Reading side-chain changes in a minibinder against an IstB-like domain

The surface covered by the binder was a mostly helical face of a bacterial IstB-like ATP-binding domain-containing protein. A hydrophobic patch of phenylalanine, methionine, isoleucine and alanine lay beside a stretch rich in acidic side chains, with several arginines nearby. All structures and binding outcomes here were computed, and none was measured in an experiment.

Target sequence: MARRVKAAAFREPRTLEDFDWQFNPSIRKKQIFDLATCRFIREARDVLLLGPPGTGKSHLVQALGYQAIKSGFTVLYRSIFDVVRDFLHDEALGGQDKVLERYLRPDLTIIDDMGMKQLPKRSGEYLFEIIMRRYQVRSTIMTSNRPLEDWGKLIGDVPAATAILDRFLHNADVIAITGRSYRMKDRAAKNPESLTKKQACENTTE

Starting binder sequence: MSKKEKLLKNLKQSRKDFRVFYAYLKAIGAKDDERFEKLKEKYGSRNPAYGKLAEAYEELKKTGNFDKLFEKFLLFLKKIRQ

Here is the predicted structure of the unmutated complex.
């Protein structure tokens, strides 16, 4: 238990019990608790958390990682900045494959803060390889403040790789989170509530 | 040799295969048929999976259907995971 928590390299000690659900009501508690069952890990499904900065994404994914360790899974948490640093370190030392193996072995790998406009182009290939090698055999949680259409830019100007990545991300479970500011987000919160009310009737407006 | 050392050796080889695959993606995305043909000439007989990717790209050019390229790509992933 303690050894796996240390190896996960969480930035902060976070639990689902510590999360303030009233802070961001756009976050669906049931959807998060479904992930806490770790069924998505057993099924090797990927999860995407999308939303503006400061909306609780990093807390939730670290809390889910901790829950996965409690359920007997191995976890690695890295921000996108950690991924770039790890890639550069791997290149500088010629310490090939050992760094990549660290990302490929865990039952769950969490890549947080994928909101950079652009990575150094060789680290984009590195990120692409991590995502692709894990697809359908392990689970990856990824968070971003950018829409899915922008994620191809993160791995560089390789349109065929972008097309492949877009197809993989289309198959992932997506959790959309709106902003935190209640002064502004009262108006935005109606989107999740509207979607819930309209999920049975969306196509009848045609 | 330990289990971990054998795993790292296998990963090193499959990573080389992934770099060749990524070079194909670069050529396909850039619509660089000369680079694509050079890759096919250099690597096409080395591993049947590279030949299958090249065939899928040629089929994509004829039909415009990306789904078949994606299916062949998934088969390539399965092979490099061995």
């Amino acid at each position: 238990m303690a050894r796996r928590v240390k190896a996960a390299a969480f930035r902060e000690p976070r639990t689902l019990e510590d999360f303030d659900w009233q802070f961001n009501p756009s976050i669906r508690k049931k959807q998060i608790f479904d992930l806490a069952t770790c069924r998505f890990i057993r099924e090797a499904r990927d999860v995407l958390l999308l939303g503006p900065p400061g909306t609780g994404k990093s807390h939730l994914v670290q809390a889910l990682g901790y829950q996965a360790i409690k359920s007997g899974f191995t976890v690695l948490y890295r921000s996108i900045f950690d991924v770039v640093r790890d890639f550069l370190h791997d290149e500088a030392l010629g310490g090939q494959d050992k760094v990549l193996e660290r990302y490929l072995r865990p039952d769950l790998t969490i890549i947080d803060d994928m909101g950079m406009k652009q990575l150094p182009k060789r680290s984009g290939e590195y990120l692409f390889e991590i995502i692709m090698r894990r697809y359908q055999v392990r689970s990856t949680i990824m968070t971003s403040n950018r829409p899915l259409e922008d994620w191809g830019k993160l791995i560089g100007d390789v349109p065929a790789a972008t097309a492949i990545l877009d197809r993989f991300l289309h198959n992932a479970d997506v959790i959309a989170i709106t902003g935190r500011s209640y002064r502004m987000k009262d108006r935005a919160a109606k989107n999740p509530e509207s979607l819930t009310k309209k999920q049975a009737c969306e196509n009848t407006t045609e | 040799m330990s289990k971990k050392e054998k795993l790292l050796k296998n990963l090193k080889q499959s990573r080389k295969d992934f770099r060749v695959f990524y070079a194909y993606l670069k050529a396909i995305g850039a619509k660089d048929d000369e680079r694509f043909e050079k890759l096919k000439e250099k690597y096409g007989s080395r591993n049947p999976a590279y030949g299958k990717l090249a065939e899928a790209y040629e089929e994509l050019k004829k039909t415009g259907n990306f789904d078949k390229l994606f299916e062949k790509f998934l088969l390539f992933l399965k092979k490099i995971r061995q």

The 82-residue binder met this face mainly through its first and fourth helices. Residue numbers up to 82 below belong to the binder, and higher ones to the target. Each variant was made from, and compared with, the best design so far, called the template.

The binder bearing S14L+F18V+K26L was predicted to stick to the target far less well than the template. Ser14 had hydrogen-bonded to target Arg133, Phe18 had rested against Phe128 and Glu129, and Lys26 against Val158. Leucine lacks serine's hydroxyl and valine has less reach than phenylalanine, but the variant had no reliable placement, and no single change could be blamed.

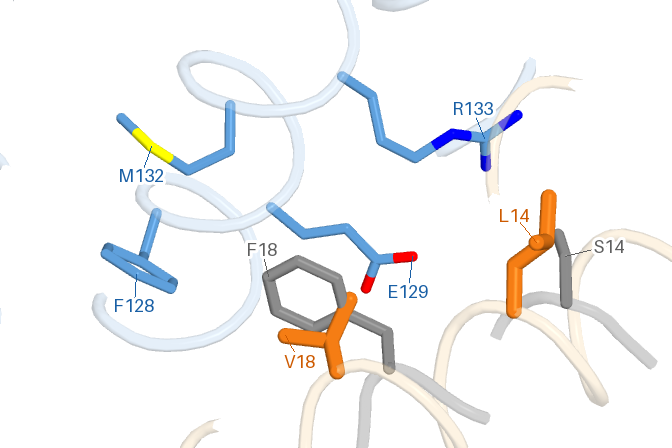
F18V and S14L near target Phe128, Glu129, Met132 and Arg133, with old side chains gray, new ones orange and target residues blue. Dashes in these pictures mark polar contacts in a single prediction; some don't hold up in repeat predictions, and the text doesn't count them.

For L25M, predicted binding went down. Leu25 had nestled among target Phe128, Ala160, Ala161 and Ile164. Methionine kept only Ala160 and Ile164, and binder Tyr22 lost Val158. Both side chains are hydrophobic, so leucine's branched shape probably suited this hollow better than a flexible, unbranched chain.

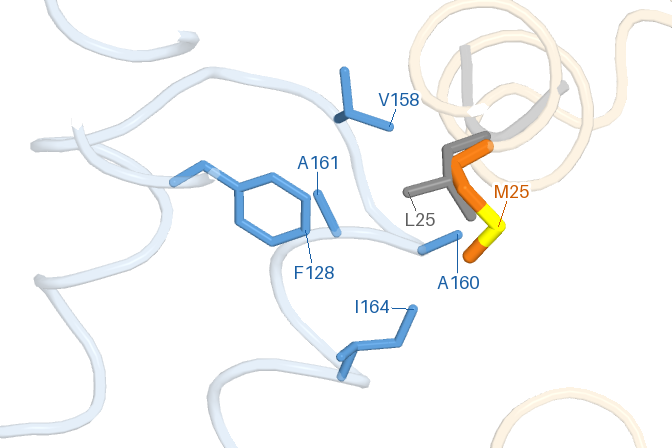
L25M among target Phe128, Val158, Ala160, Ala161 and Ile164.

Modelled binding under Y22M+K26N+F70Q was severely impaired. Tyr22 had covered target Glu125, Phe128 and Val158, Lys26 had touched Val158, and Phe70 had lain across Ile164, Arg167 and Phe168. No dependable pose emerged. Removing aromatic rings from both helices plausibly stripped away too much nonpolar surface.

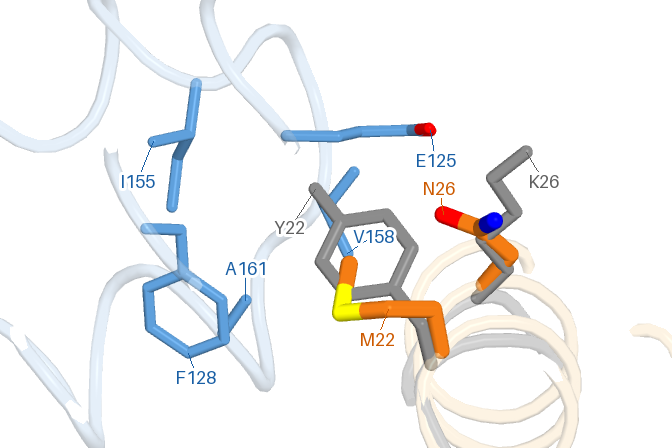
Y22M and K26N near target Glu125, Phe128 and Val158.

The prediction for R15N+G29V+F70I came out worse. Arg15 had formed salt bridges with target Asp90, Asp97 and Glu129, whereas the short, neutral asparagine hydrogen-bonded to Arg133 instead. Val29 gained packing against Ala160, while Ile70 lost Phe168. The missing charge pairing was a likely cost, though it was not tested alone.

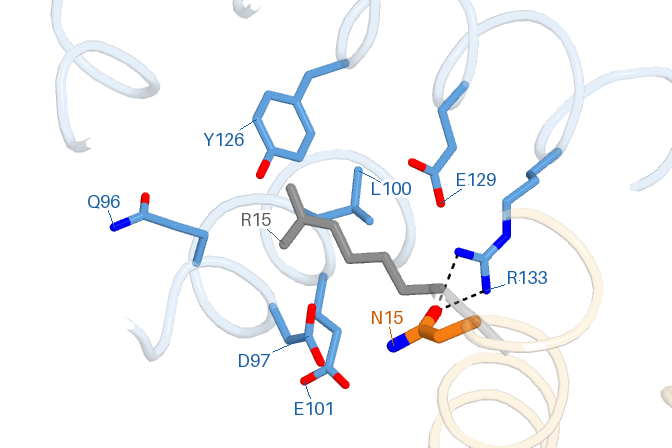
R15N near target Asp97, Leu100, Glu129 and Arg133.

With L11I, the predictions suggested, the binder might well bind more avidly. Leu11 had touched target Leu100 and Glu101, and isoleucine added Asp97 and Leu104. Binder Leu7 also reached Leu104 and Leu8 reached Asp97, although Ser14 lost its backbone hydrogen bond to Arg133 and Arg15 left Tyr126. Branching closer to the backbone apparently seated the helix more snugly. This variant became the template.

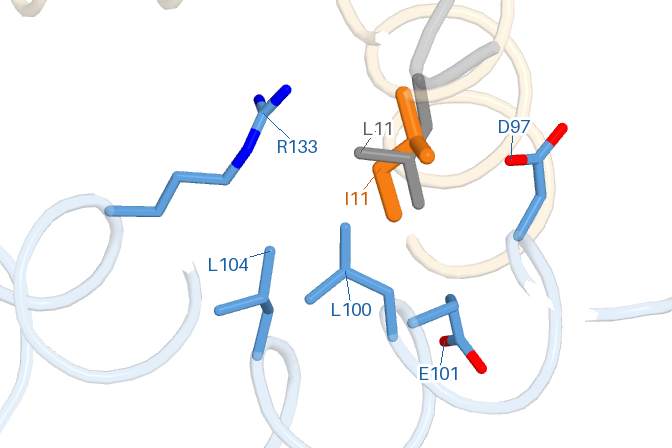
L11I against target Asp97, Leu100, Glu101 and Leu104.

The binder carrying K3F+R46Q+L77P was expected to hold the target far more weakly than the template. Neither Lys3 nor Arg46 had made lasting contact, but Leu77 had leaned on target Met132. The variant could not be placed with confidence. Proline was the natural suspect, since it cannot donate the backbone hydrogen bond that a helix needs.

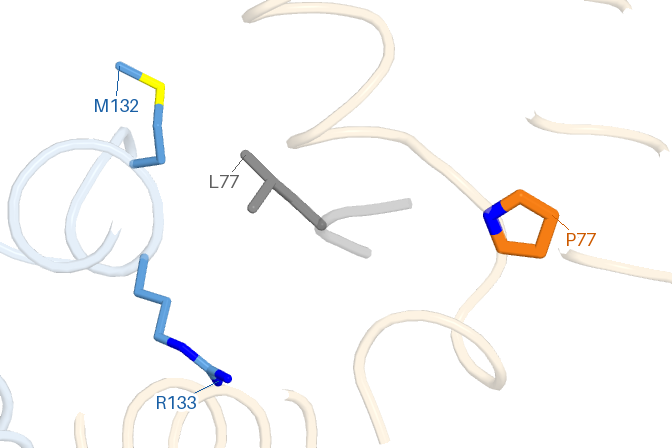
L77P near target Met132 and Arg133, with the variant laid onto the earlier design's pose.

For K4I+R15W+F66K, computed binding fell steeply. Ile4 gave up lysine's contact with target Glu101, and Lys66 kept Ala163 but lost Ala160. Trp15 still lay against Leu100 and Glu129, yet lacked arginine's salt bridges to Asp97 and Glu129 and its hydrogen bond to Gln96. Bulk seemed a poor substitute for charge, though the other changes may have contributed.

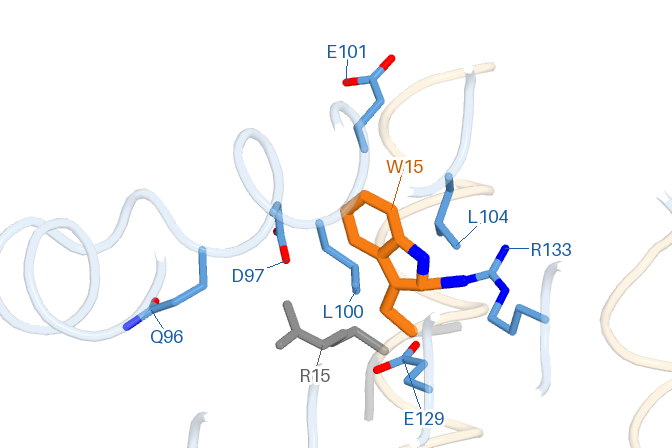
R15W near target Gln96, Asp97, Leu100 and Glu129.

Predicted binding under K4F+N10F+R81L was badly impaired. Lys4 had sat against target Glu101, close to the like-charged Arg105, and Asn10 had grazed Arg133. Arg81 had hydrogen-bonded to the backbone of Met132, Arg133 and Tyr135, which a leucine side chain cannot do. With no trustworthy pose, that loss remained only one possible cause.

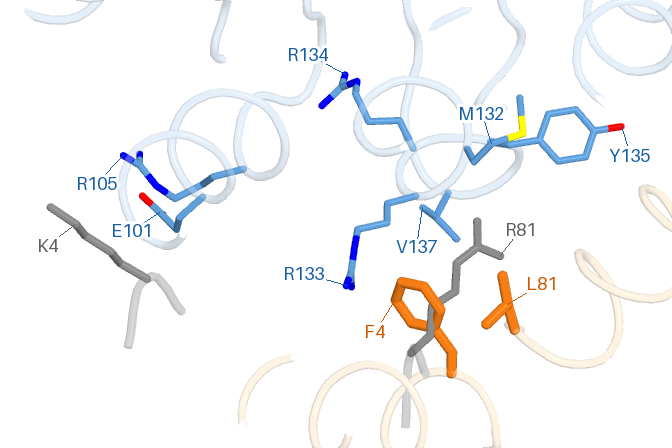
R81L and K4F near target Glu101, Arg105, Met132, Arg133 and Tyr135, with the variant laid onto the earlier design's pose.

R15L+K26V+F73Y was judged far worse in the predictions. Leu15 touched only target Gln96, with the salt bridges gone, while Val26 retained Val158. Phe73 had met Phe128, Met132 and Ile164, but tyrosine kept only Met132. Both the lost charge and a hydroxyl introduced at the hydrophobic patch could have hurt.

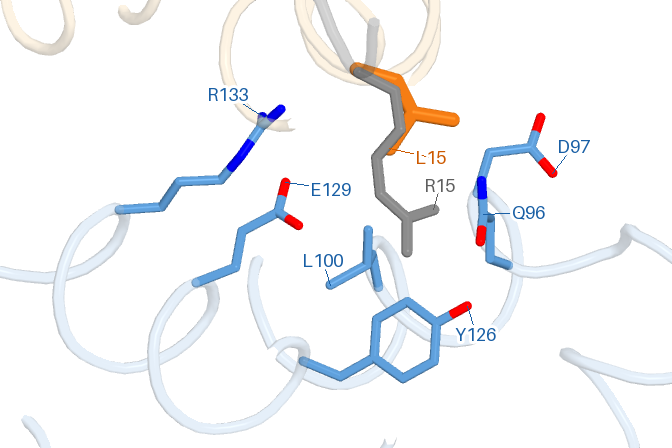
R15L near target Gln96, Asp97, Leu100 and Glu129.

With N10D, the modelled binder looked likely to bind far less avidly. Asn10 had only brushed target Arg133, and aspartate made no steady contact. An acid near an arginine might have looked attractive, but no salt bridge formed. The contacts did not explain so large a drop.

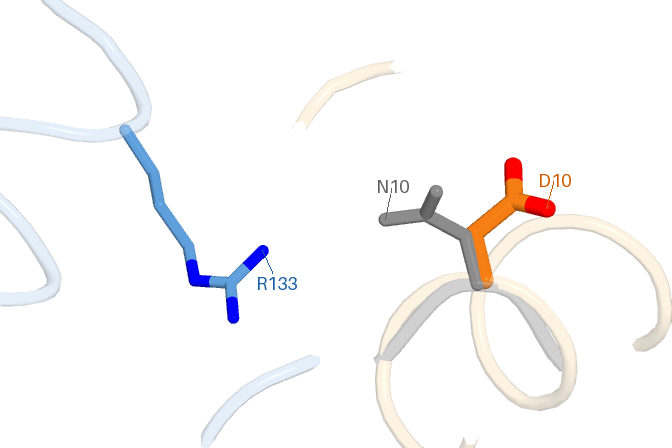
N10D near target Arg133.

The binder bearing I11L+R15V+D67L was predicted to stick far less well than the template. These changes undid the earlier gain at position 11, removed Arg15's pairing with target Asp97 and Glu129, and took away Asp67's salt bridge to Arg167. No convincing pose was found, perhaps because charge pairs vanished from both helices at once.

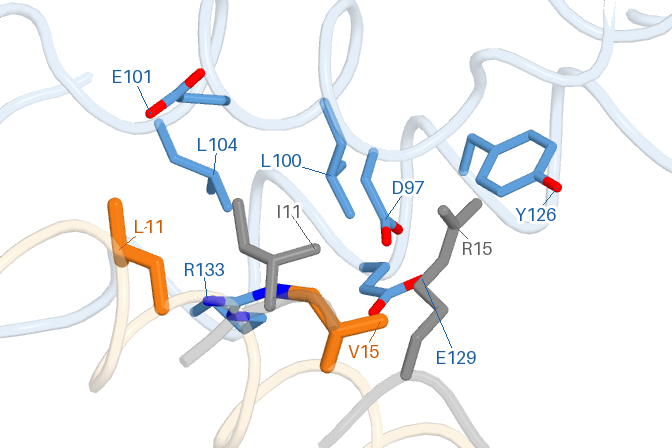
R15V and I11L near target Asp97, Leu100, Leu104 and Glu129.

For L77P alone, predicted binding dropped sharply. Proline lost leucine's contact with target Met132, and distant contacts shifted too: binder Leu7 left Leu104 and Leu25 left Ile164. A distorted fourth helix may have unsettled the whole interface. This change was enough to account for the earlier result with K3F+R46Q+L77P.

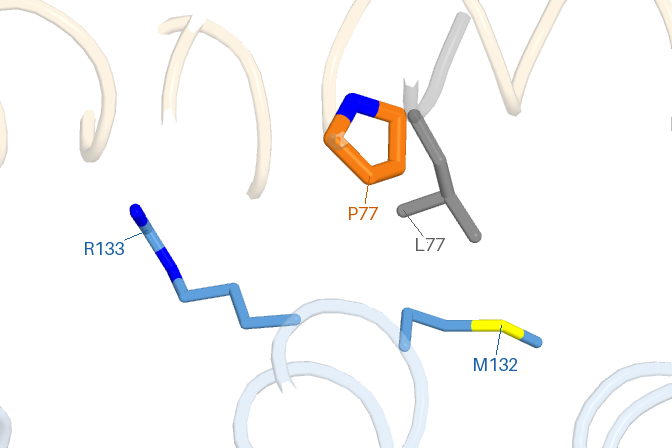
L77P near target Met132 and Arg133.

Computed binding under K3F+F66S+K72A was improved. Positions 3 and 72 made no stable target contact before or after. Phe66, in a loop, had rested on target Ala160 and Ala163, while serine merely skimmed Ala163 and Arg167. Elsewhere, binder Phe21 reached Ile164, and Phe70 and Leu77 reached Tyr135, although Phe73 left Phe128. The smaller loop residue may have let the helices settle differently, but no change could be credited individually. All three were carried into the new template.

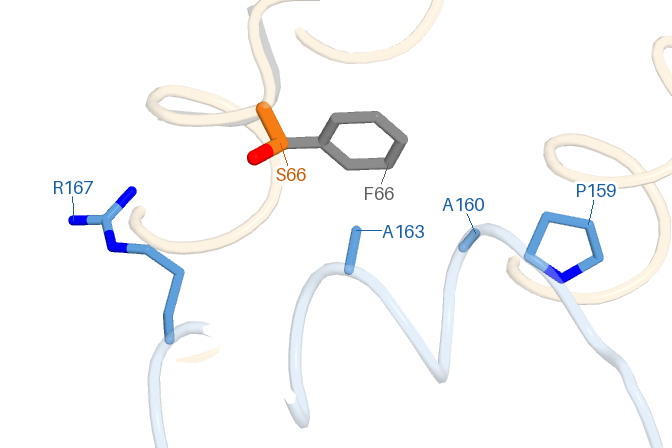
F66S near target Pro159, Ala160, Ala163 and Arg167.

The prediction for R19I+F70Y+R81F was far worse. Ile19 lost arginine's glancing contact with target Glu125. Tyr70 hydrogen-bonded to Tyr135 and Asn171 but no longer packed against Ile164. Phe81 lay against Arg133, without arginine's hydrogen bonds to the target backbone. The new polar contacts, including a salt bridge from binder Lys26 to Glu125, apparently did not repay these losses.

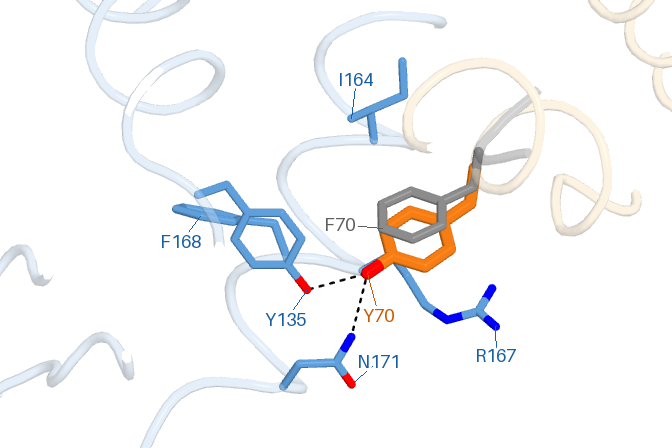
F70Y near target Tyr135, Ile164, Arg167 and Asn171.

With N10D+F18I+L74F, the binder was expected to bind much less avidly. Asp10 again had no steady partner. Ile18 left target Phe128 and touched Glu129, Met132 and Arg133, while Phe74 kept leucine's contact with Tyr135. Because N10D had been so costly alone, this variant said little about the other two changes.

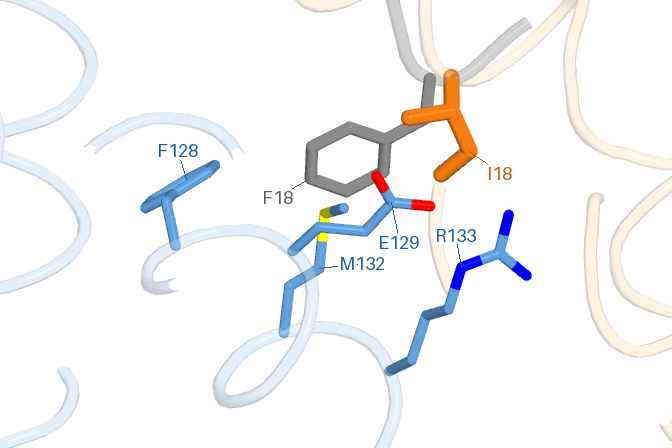
F18I near target Phe128, Glu129, Met132 and Arg133.

The binder carrying L25A was predicted to hold the target less well than the template. Alanine lost target Phe128 and Ile164 and scarcely reached Ala160 and Ala161, probably leaving the hollow underfilled. Together with the methionine result, this suggested that both size and shape mattered here.

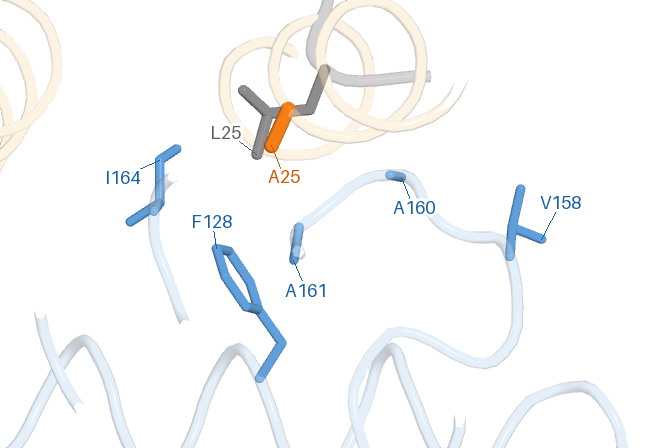
L25A near target Phe128, Ala160, Ala161 and Ile164.

For L7Q+G29S+R81K, modelled binding went down. Leu7 had lain along target Glu101, Leu104 and Arg105, whereas glutamine only brushed Val137. Lys81 kept Val137 and the backbone hydrogen bond to Tyr135, but not those to Met132 and Arg133, perhaps because one amino group cannot span what a guanidinium can. Ser29 gained packing against Val158 and Pro159 and a hydrogen bond to the Ala160 backbone, seemingly too little to compensate.

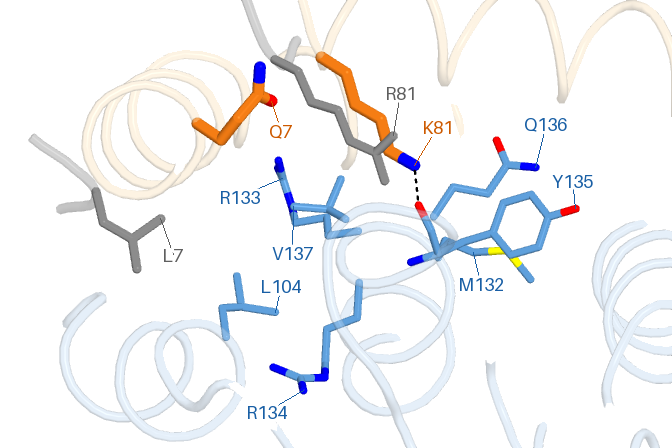
R81K and L7Q near target Leu104, Met132, Arg133, Tyr135 and Val137.

Predicted binding under R19S was essentially preserved. Arg19 had only grazed target Glu125, and serine made no lasting contact. Binder Arg81 lost its hydrogen bond to the Met132 backbone without evident cost. Position 19 appeared peripheral, and the template was kept.

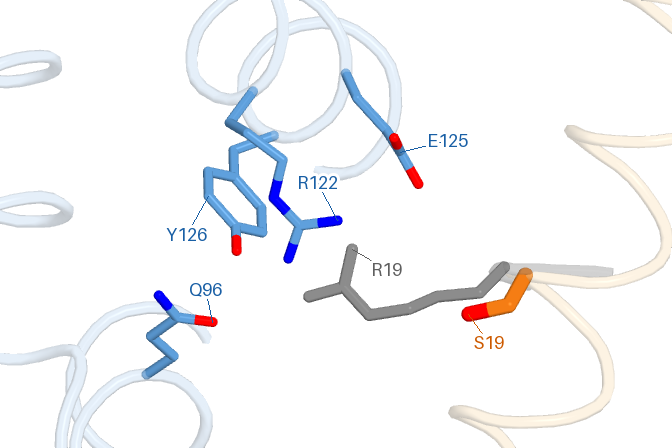
R19S near target Gln96, Arg122, Glu125 and Tyr126.

The best design overall combined L11I with K3F+F66S+K72A. It was predicted to bind far better than the starting binder, with a confidently modelled interface.

Final binder sequence: MSFKEKLLKNIKQSRKDFRVFYAYLKAIGAKDDERFEKLKEKYGSRNPAYGKLAEAYEELKKTGNSDKLFEAFLLFLKKIRQ

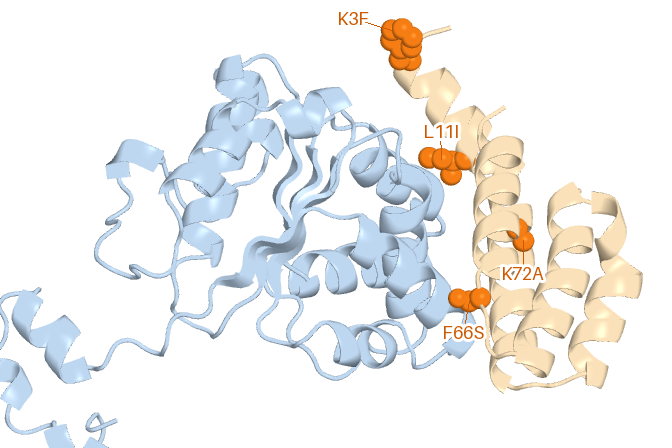
The whole final complex, with the target pale blue, the binder pale orange and side chains that differ from the start as orange spheres.

On this target, the predictions favored a well-fitted hydrophobic center. Binder Leu25 filled the hollow formed by target Phe128, Ala160, Ala161 and Ile164 better than methionine or alanine. Around it, the binder's aromatic Phe18, Phe21, Tyr22, Phe70 and Phe73 covered target Phe128, Met132, Tyr135 and Ile164. Toward the start of the first helix, isoleucine was preferred to leucine at position 11, against target Leu100 and Leu104, with binder Leu7 alongside.

The favored designs also kept matched polar groups: binder Arg15 facing target Asp97, Asp67 facing Arg167, Ser14 bonding to Arg133, and Arg81 reaching the backbone from Met132 to Tyr135. Evidence for these and for the aromatic residues came from contacts and combined changes, so their individual worth remained uncertain.

The predictions argued most clearly against proline at binder position 77 and aspartate at position 10, and more tentatively against neutralizing Arg15, replacing Arg81 or putting polar groups at positions 70 and 73. Position 19 tolerated serine, and the best design did without a large side chain at position 66.